# Nanobody mutations against a Streptomyces ankyrin repeat protein

The nanobody covered a surface of short helices and their adjoining loops on an ankyrin repeat domain-containing protein from an unclassified Streptomyces. This surface mixed acidic side chains, exposed backbone and a hydrophobic patch. All structures and binding changes described here were computational predictions, not experimental observations.

Target sequence: MVADFSPAHQAVEMEDLDALGKLLDVGADVHEEHDGLSLLHHALDIAFNSDAECGEKQIDTVAFLLSRGADPTRRSGGGTGVSAEHMAFLADNARIFGMFAAWKREHGL

Starting nanobody: EVQLVESGGGLVQAGGSLRLSCVASGITINGYAMAWYRQPPGNERDWVATITRFGTSYADSVKGRFTVSRDNAKNTLYLQMNSLEPEDTATYYCWDIRRRIWGQGTLVTVSS

Residues are numbered sequentially along each chain, not by an antibody scheme. Every mutation was in the nanobody, and each variant was made from and compared with the template, the best design up to that point. The starting nanobody was the first template.

## CDR3 and the target's N-terminal region

The first variant was Ile97Val + Arg100Gln. In CDR3, Ile97 lay against target Phe5 and Asp35, while Arg100 only grazed target Ala3 and Phe5. The variant ranked worse. Val97 kept the same partners and Gln100 rested on Phe5, so the contacts offered no clear explanation.

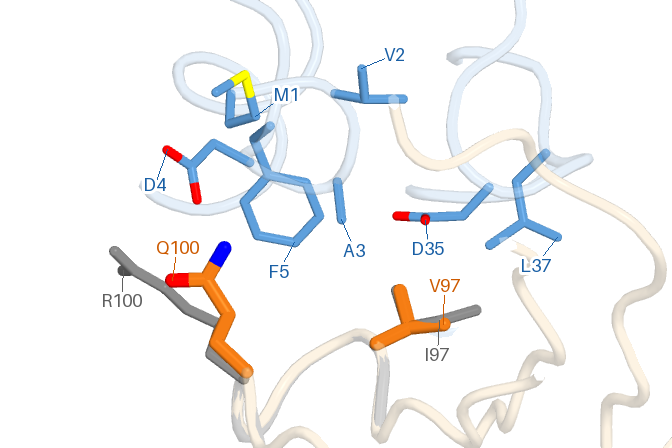
Ile97Val + Arg100Gln near target Ala3, Phe5 and Asp35, with old side chains in gray, new ones in orange and target residues in blue. Here and below, any dashes link polar atoms that lie close in one sampled model; the text follows the consensus of the predictions, so the two can differ.

Ile97Val + Arg98Tyr paired the same valine with a mutation of Arg98, which formed a salt bridge with target Glu13 and leaned on Ile46. This design was predicted to bind far more weakly. Tyr98 met target Phe5 and His42 and hydrogen-bonded to Asp45, while Val97 lost Phe5. The new contacts probably could not make up for the missing charge pair.

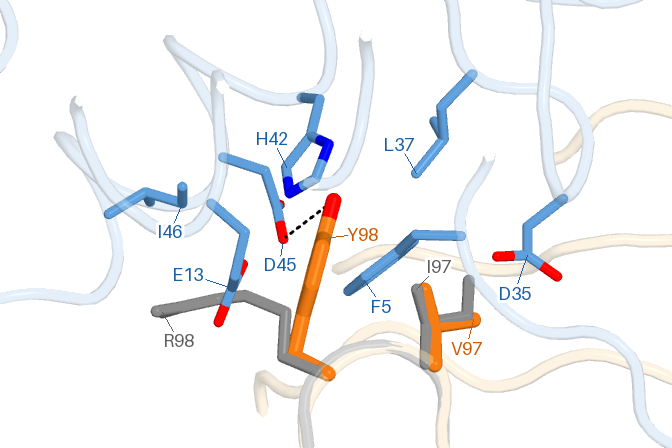
Ile97Val + Arg98Tyr among target Phe5, Glu13, Asp35, His42 and Asp45.

## CDR2 and the flanking Arg98

Arg53Lys + Thr56Tyr + Ser57Asp was confined to CDR2. Arg53 hydrogen-bonded to target Asn49 and the Phe48 backbone, Thr56 skimmed the target's Thr80–Val82 loop, and Ser57 bonded to the backbone of target Gly36. The variant ranked far worse. No reliable complex was predicted, so the three effects could not be separated.

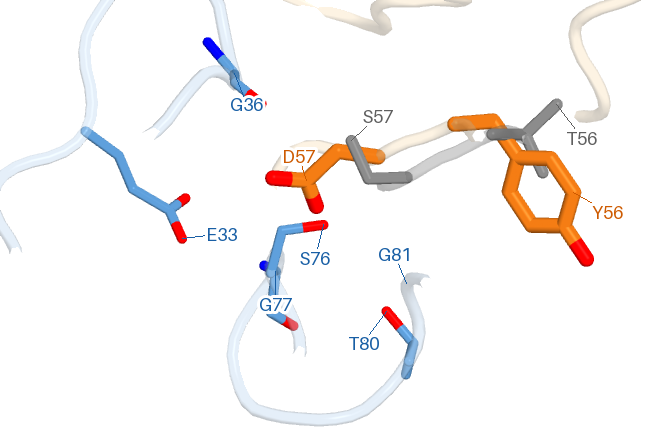
Thr56Tyr + Ser57Asp beside target Gly36, Ser76 and Thr80.

In Tyr58Thr + Arg98Asn, the mutations replaced a tyrosine that met target Thr80 through packing and a backbone hydrogen bond, and the arginine paired with target Glu13. A much weaker binder was expected. Thr58 retained only the backbone bond, and Asn98 bonded to target Asp45. As with Tyr98, a neutral residue had given up the Glu13 salt bridge, a likely common cause.

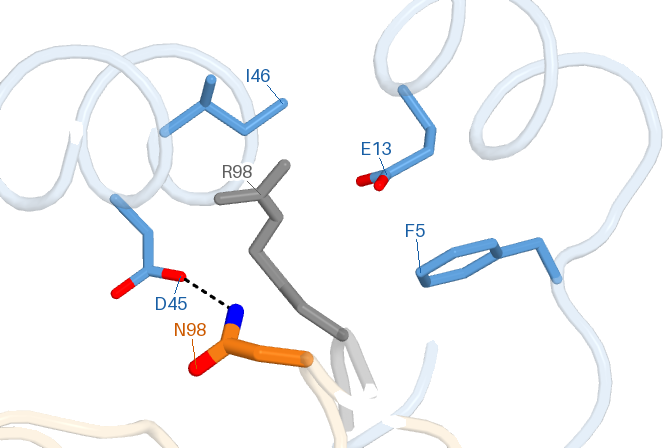
Arg98Asn with target Glu13, Asp45 and Ile46.

Arg53Ser + Phe54His + Tyr58His altered the residues facing target Asn49 and Thr80, along with Phe54, which sat on the hydrophobic patch of target Phe48, Met87, Leu90 and Ala91. It ranked about the same, and the template was kept. His54 covered the same patch, Ser53 still bonded to Asn49, and His58 kept the backbone bond to Thr80. Another flat ring could apparently stand in at position 54, and neither Arg53 nor Tyr58 seemed essential.

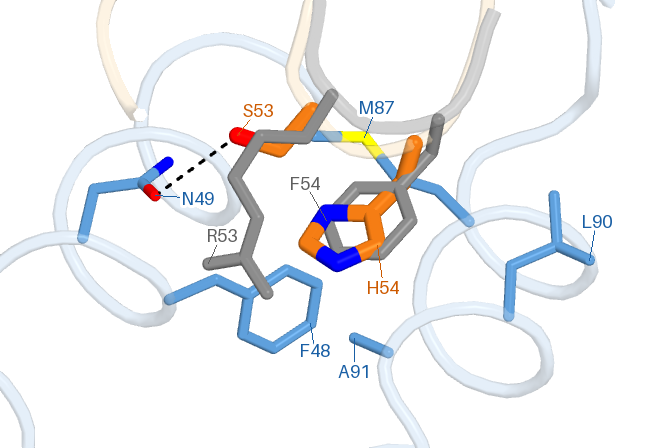
Arg53Ser + Phe54His against target Phe48, Asn49, Met87, Leu90 and Ala91.

Arg53Ser + Phe54Leu + Ile97Leu again changed the residues on target Asn49 and the hydrophobic patch, plus the isoleucine on target Phe5 and Asp35. Predicted binding was far weaker, and the model could not place the nanobody with confidence. Since Ser53 had been tolerated in the preceding variant, one or both leucines were the likelier cause.

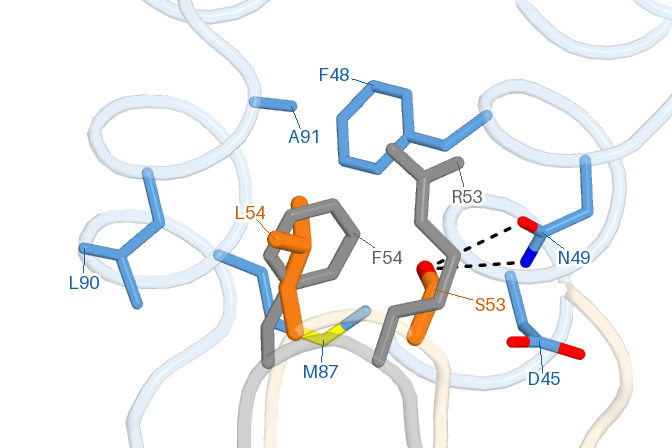
Arg53Ser + Phe54Leu near target Phe48, Asn49, Met87 and Leu90.

## CDR1 and CDR2 around target Asp45 and Gly36

Tyr32Phe + Arg99Asn changed a CDR1 residue and a CDR3 residue, neither of which touched the target consistently. The variant was predicted to bind more tightly and became the template. Phe32 settled against target Asn49, the nanobody's Ala33 backbone bonded to target Asp45, and its Thr50 met target Leu37. Removing the hydroxyl may have let CDR1 sit closer, though Asn99, still without a steady contact, could have helped indirectly.

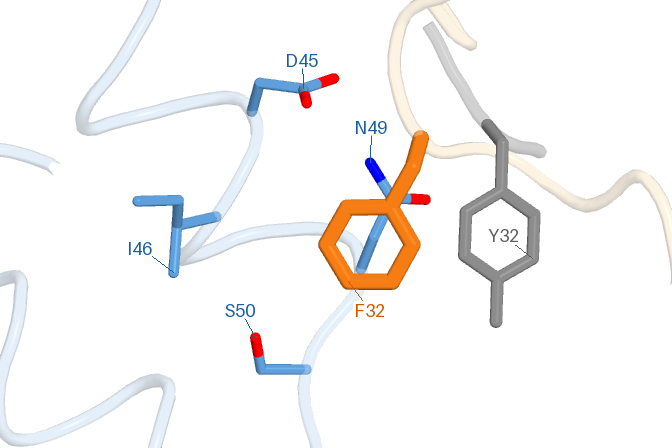
Tyr32Phe beside target Asp45, Ile46 and Asn49.

Ala33Asp + Phe54Ser + Arg100Leu involved Ala33, now bonded to target Asp45, Phe54 on the hydrophobic patch, and Arg100, which in this template lay on target Asp4 and Phe5. It ranked far worse and gave no dependable binding geometry. Plausibly, Asp33 was repelled by Asp45 and serine was too small and polar to cover the patch.

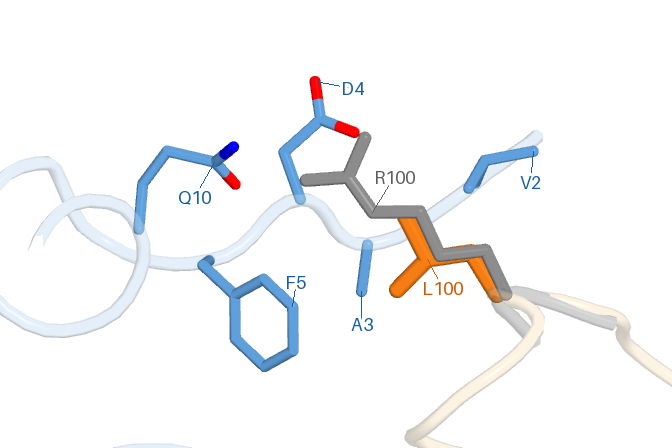
Arg100Leu near target Asp4, Phe5 and Gln10, with the variant overlaid on the template's pose.

Phe54Val + Ser57Ile replaced the ring on the patch and the serine that bonded to target Gly36 and touched Ser76. The result was expected to be a far weaker binder. Val54 still met target Met87, Leu90 and Ala91 but not Phe48, and Ile57 touched Ser76 without the hydrogen bond. Either loss could have mattered, as valine has a short reach and isoleucine has no hydroxyl.

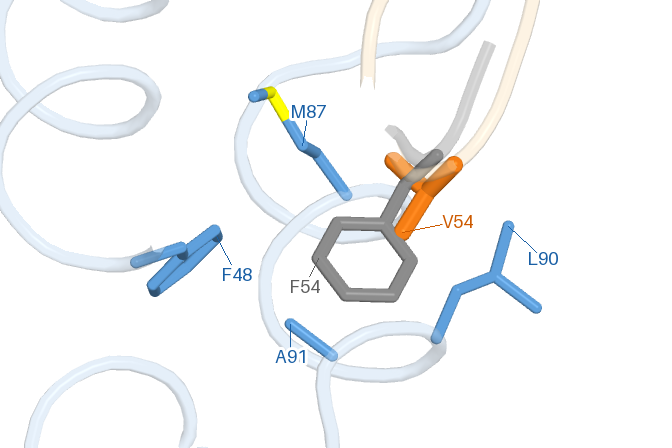
Phe54Val facing target Phe48, Met87, Leu90 and Ala91.

Ala33His + Ser57Arg enlarged two small residues, hydrogen-bonded to target Asp45 and Gly36 respectively. This variant ranked far worse, with its placement on the target left uncertain. Crowding at either site was a reasonable guess.

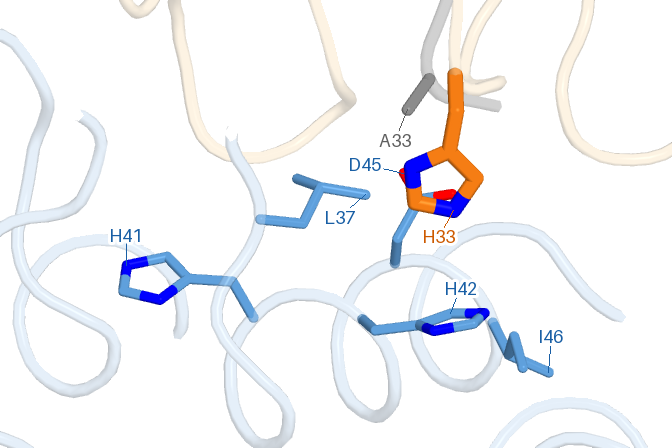
Ala33His near target Leu37, His42 and Asp45, with the variant overlaid on the template's pose.

Ala33Ile + Thr56Val put branched hydrophobic residues in place of the alanine at target Asp45 and the threonine at the edge of the Thr80 loop. It was predicted to bind much more weakly, and no trustworthy complex emerged. Acidic, aromatic and aliphatic replacements of Ala33 had now fared alike, suggesting a lack of room, although each came with other mutations.

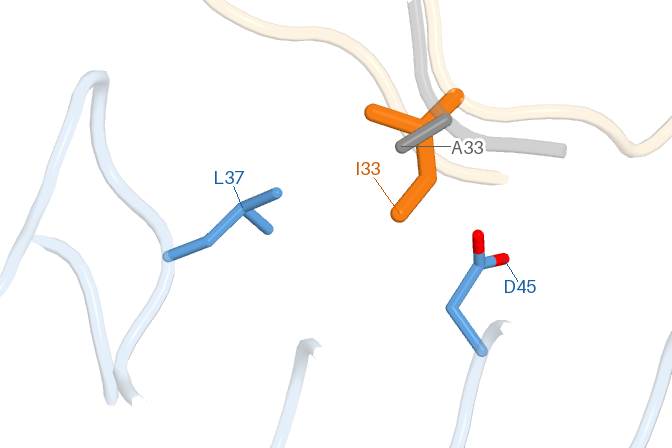
Ala33Ile next to target Leu37 and Asp45.

## The Thr80 loop and the rim

Thr56Asn was a single mutation of the residue that brushed target Thr80, Gly81 and Val82. It ranked better and was carried forward. Asn56 made the same marginal contacts, so the interface did not explain the gain. Asparagine may simply have suited the shape of CDR2.

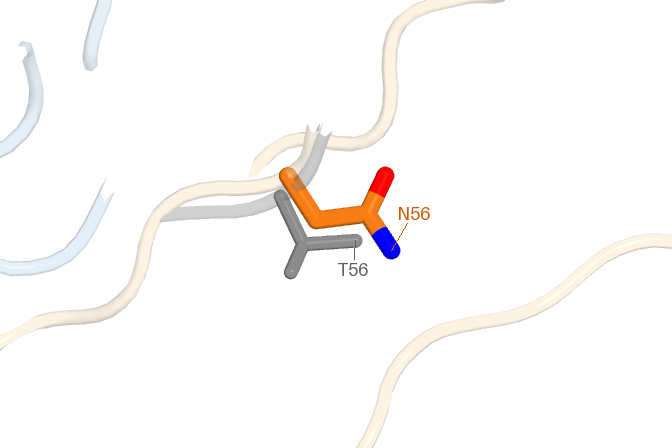
Thr56Asn, with no target residue near enough to be drawn.

Phe32Gly + Tyr58Gly removed two rings: Phe32 rested on target Asn49, while Tyr58 by then held target Thr80 only through its backbone. A weaker binder was expected. Gly58 preserved that bond, but Gly32 came only into loose contact with target Asp45 and Asn49. Lost packing in CDR1, or the extra flexibility of glycine, may have been responsible.

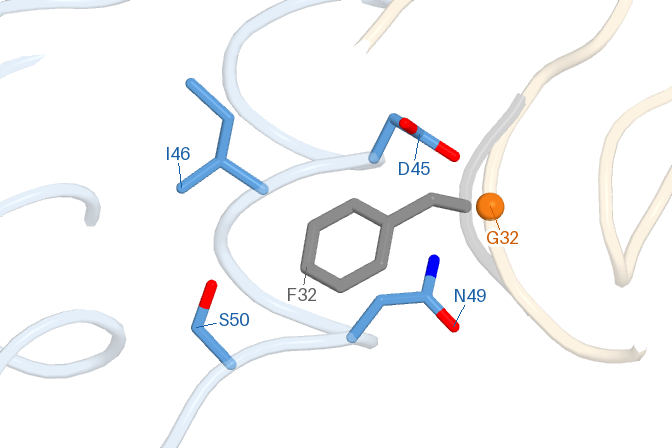
Phe32Gly with target Asp45, Ile46 and Asn49.

Arg53Ser + Ser57Arg + Arg100Thr changed Arg53, now only loosely touching target Phe48 and Asn49, Ser57 at target Gly36, and Arg100, which lay on target Phe5 and formed a salt bridge with Asp4. The variant ranked far worse, without a credible docked structure. A bulky residue at 57 was again a suspect, as was the removal of a positive charge near Asp4.

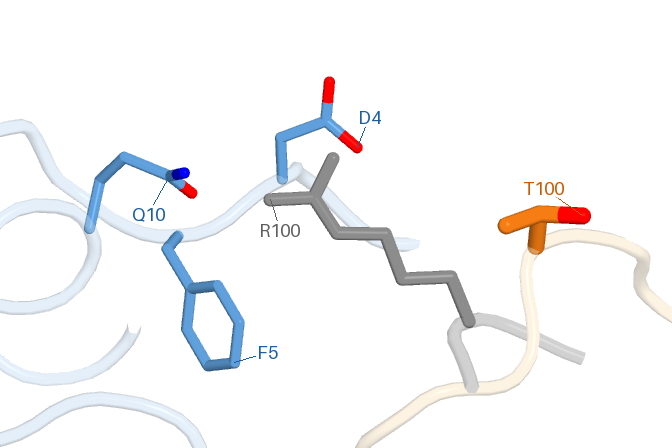
Arg100Thr near target Asp4, Phe5 and Gln10, with the variant overlaid on the template's pose.

## Target Asn49 and the acidic loops

Gly31Arg + Arg53Asn + Trp95Lys spanned all three CDRs. The Gly31 backbone bonded to target Asn49, whereas Arg53 and Trp95 had only slight contact in this template, with target Phe48 and Asn49 and with target Asp35 respectively. The variant was expected to be a stronger binder and became the template.

Lys95 formed salt bridges with target Asp4 and Asp35, and Asn53 hydrogen-bonded to Asn49. Arg31 kept the existing bond and added one to the Asn49 backbone, while the nanobody's Phe32 extended its packing to target Asp45 and Ile46. A positive charge between two aspartates was an appealing explanation, but no variant isolated it.

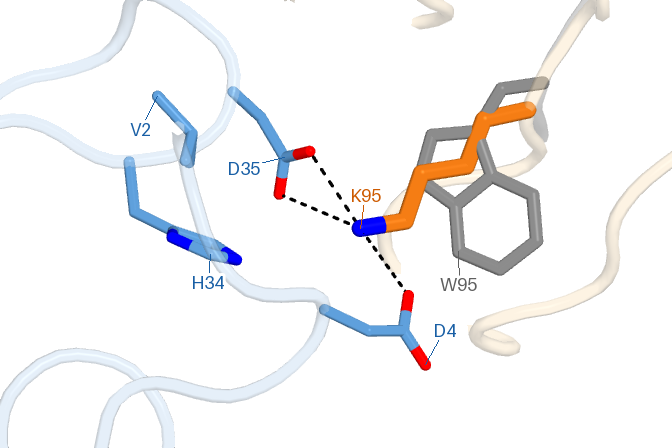
Trp95Lys with target Asp4, His34 and Asp35.

Ile97Lys, on its own, replaced the isoleucine lying against target Asp35. It was predicted to bind far more weakly. Lys97 lay on target Phe5 and formed no salt bridge, while the nanobody's Trp102 lost its hold on target Asp4 and its Phe32 left target Ile46. Despite the nearby acids, this position seemed to need compact hydrophobic packing.

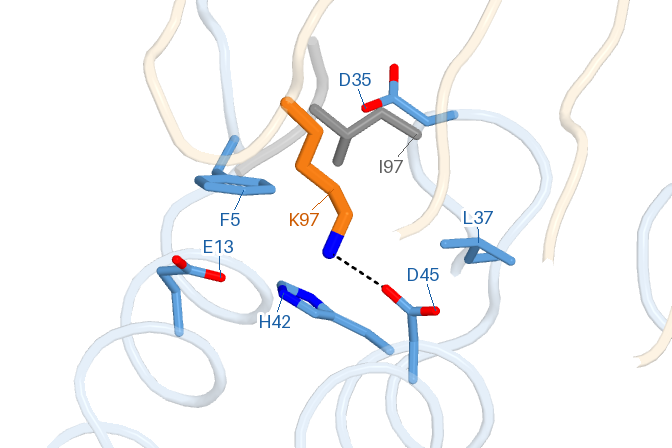
Ile97Lys among target Phe5, Glu13, Asp35 and Asp45.

Arg31Gly + Asn56Thr + Ile97Val restored the starting residues at position 31, which bonded to target Asn49, and position 56, beside the Thr80 loop, and shortened the isoleucine on target Asp35. It ranked worse. Gly31 lacked the extra bond to the Asn49 backbone, and although Val97 met target Phe5 and Asp35, the nanobody's Trp102 again lost target Asp4. The decline fitted the earlier gain from Asn56 and the lower ranks of the other Val97 variants, but could not be assigned to one mutation.

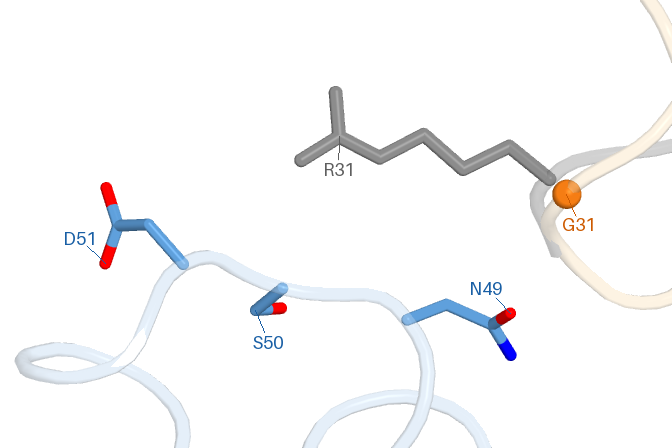
Arg31Gly beside target Asn49, Ser50 and Asp51.

Ala33His + Ser57Gln + Tyr58Ser changed the residues hydrogen-bonded to target Asp45, Gly36 and Thr80. A far weaker binder was expected, and the model settled on no convincing arrangement. Larger side chains at 33 and 57 probably hindered a close approach.

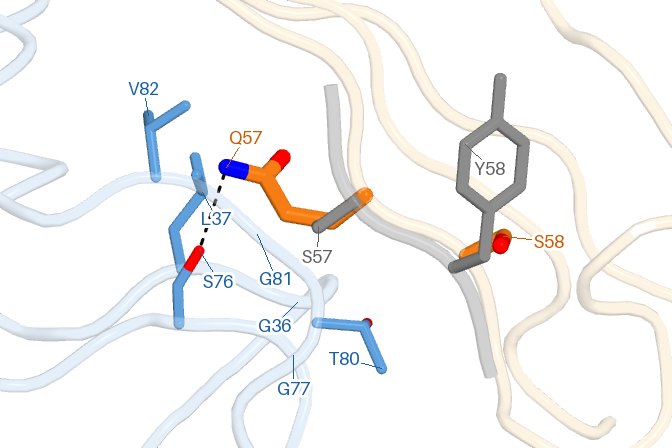
Ser57Gln + Tyr58Ser near target Gly36, Ser76 and Thr80.

Ala33Tyr + Asn53Asp replaced the alanine bonded to target Asp45 and the asparagine bonded to target Asn49. The variant ranked far worse. Tyr33 lay on target Leu37 and Asp45 but lost the backbone bond, Asp53 had no steady partner, and the nanobody's Arg31 let go of Asn49. The ring may have pushed CDR1 away, and an added negative charge was probably a poor match for this acidic surface.

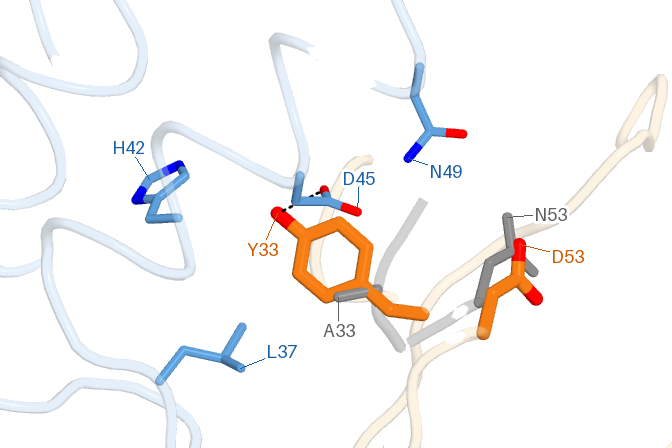
Ala33Tyr + Asn53Asp with target Leu37, His42, Asp45 and Asn49.

## The whole interface

The best design overall carried Gly31Arg + Tyr32Phe + Arg53Asn + Thr56Asn + Trp95Lys + Arg99Asn. It ranked far better than the starting nanobody, and its interface was predicted with confidence.

Final nanobody: EVQLVESGGGLVQAGGSLRLSCVASGITINRFAMAWYRQPPGNERDWVATITNFGNSYADSVKGRFTVSRDNAKNTLYLQMNSLEPEDTATYYCKDIRNRIWGQGTLVTVSS

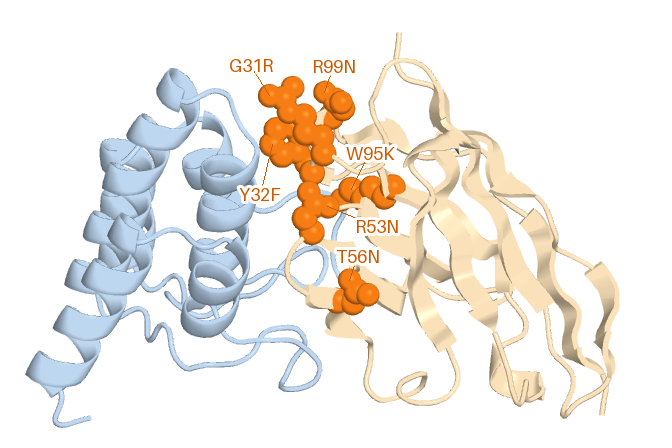
The final complex, with the target in pale blue, the nanobody in pale orange and side chains that differ from the start as orange spheres.

## What the target wants from a binder

The predictions favored positive charges placed to meet particular acids: nanobody Lys95 between target Asp4 and Asp35, and Arg98 at target Glu13. They also favored a flat ring at 54, phenylalanine or possibly histidine, on target Phe48, Met87, Leu90 and Ala91, and isoleucine at 97 against Asp35. Around target Asn49, the preferred set was Phe32 for packing with Arg31 and Asn53 for hydrogen bonds. Asn56 helped without a clear contact to explain it.

Small residues were favored where the chains came close, with Ala33 at target Asp45 and Ser57 at target Gly36. The unchanged nanobody residues Tyr37, Trp47 and Thr50 also held the target's Asp35 loop, and Trp102 held Asp4. At 58, the backbone bond to target Thr80 survived several different side chains.

The predictions argued against lysine at 97, and against larger residues at 33 or 57, a nonaromatic residue at 54, a neutral one at 98 and added acidic side chains. Apart from Lys97, these warnings came from combined mutations, so they were recurring patterns rather than isolated effects.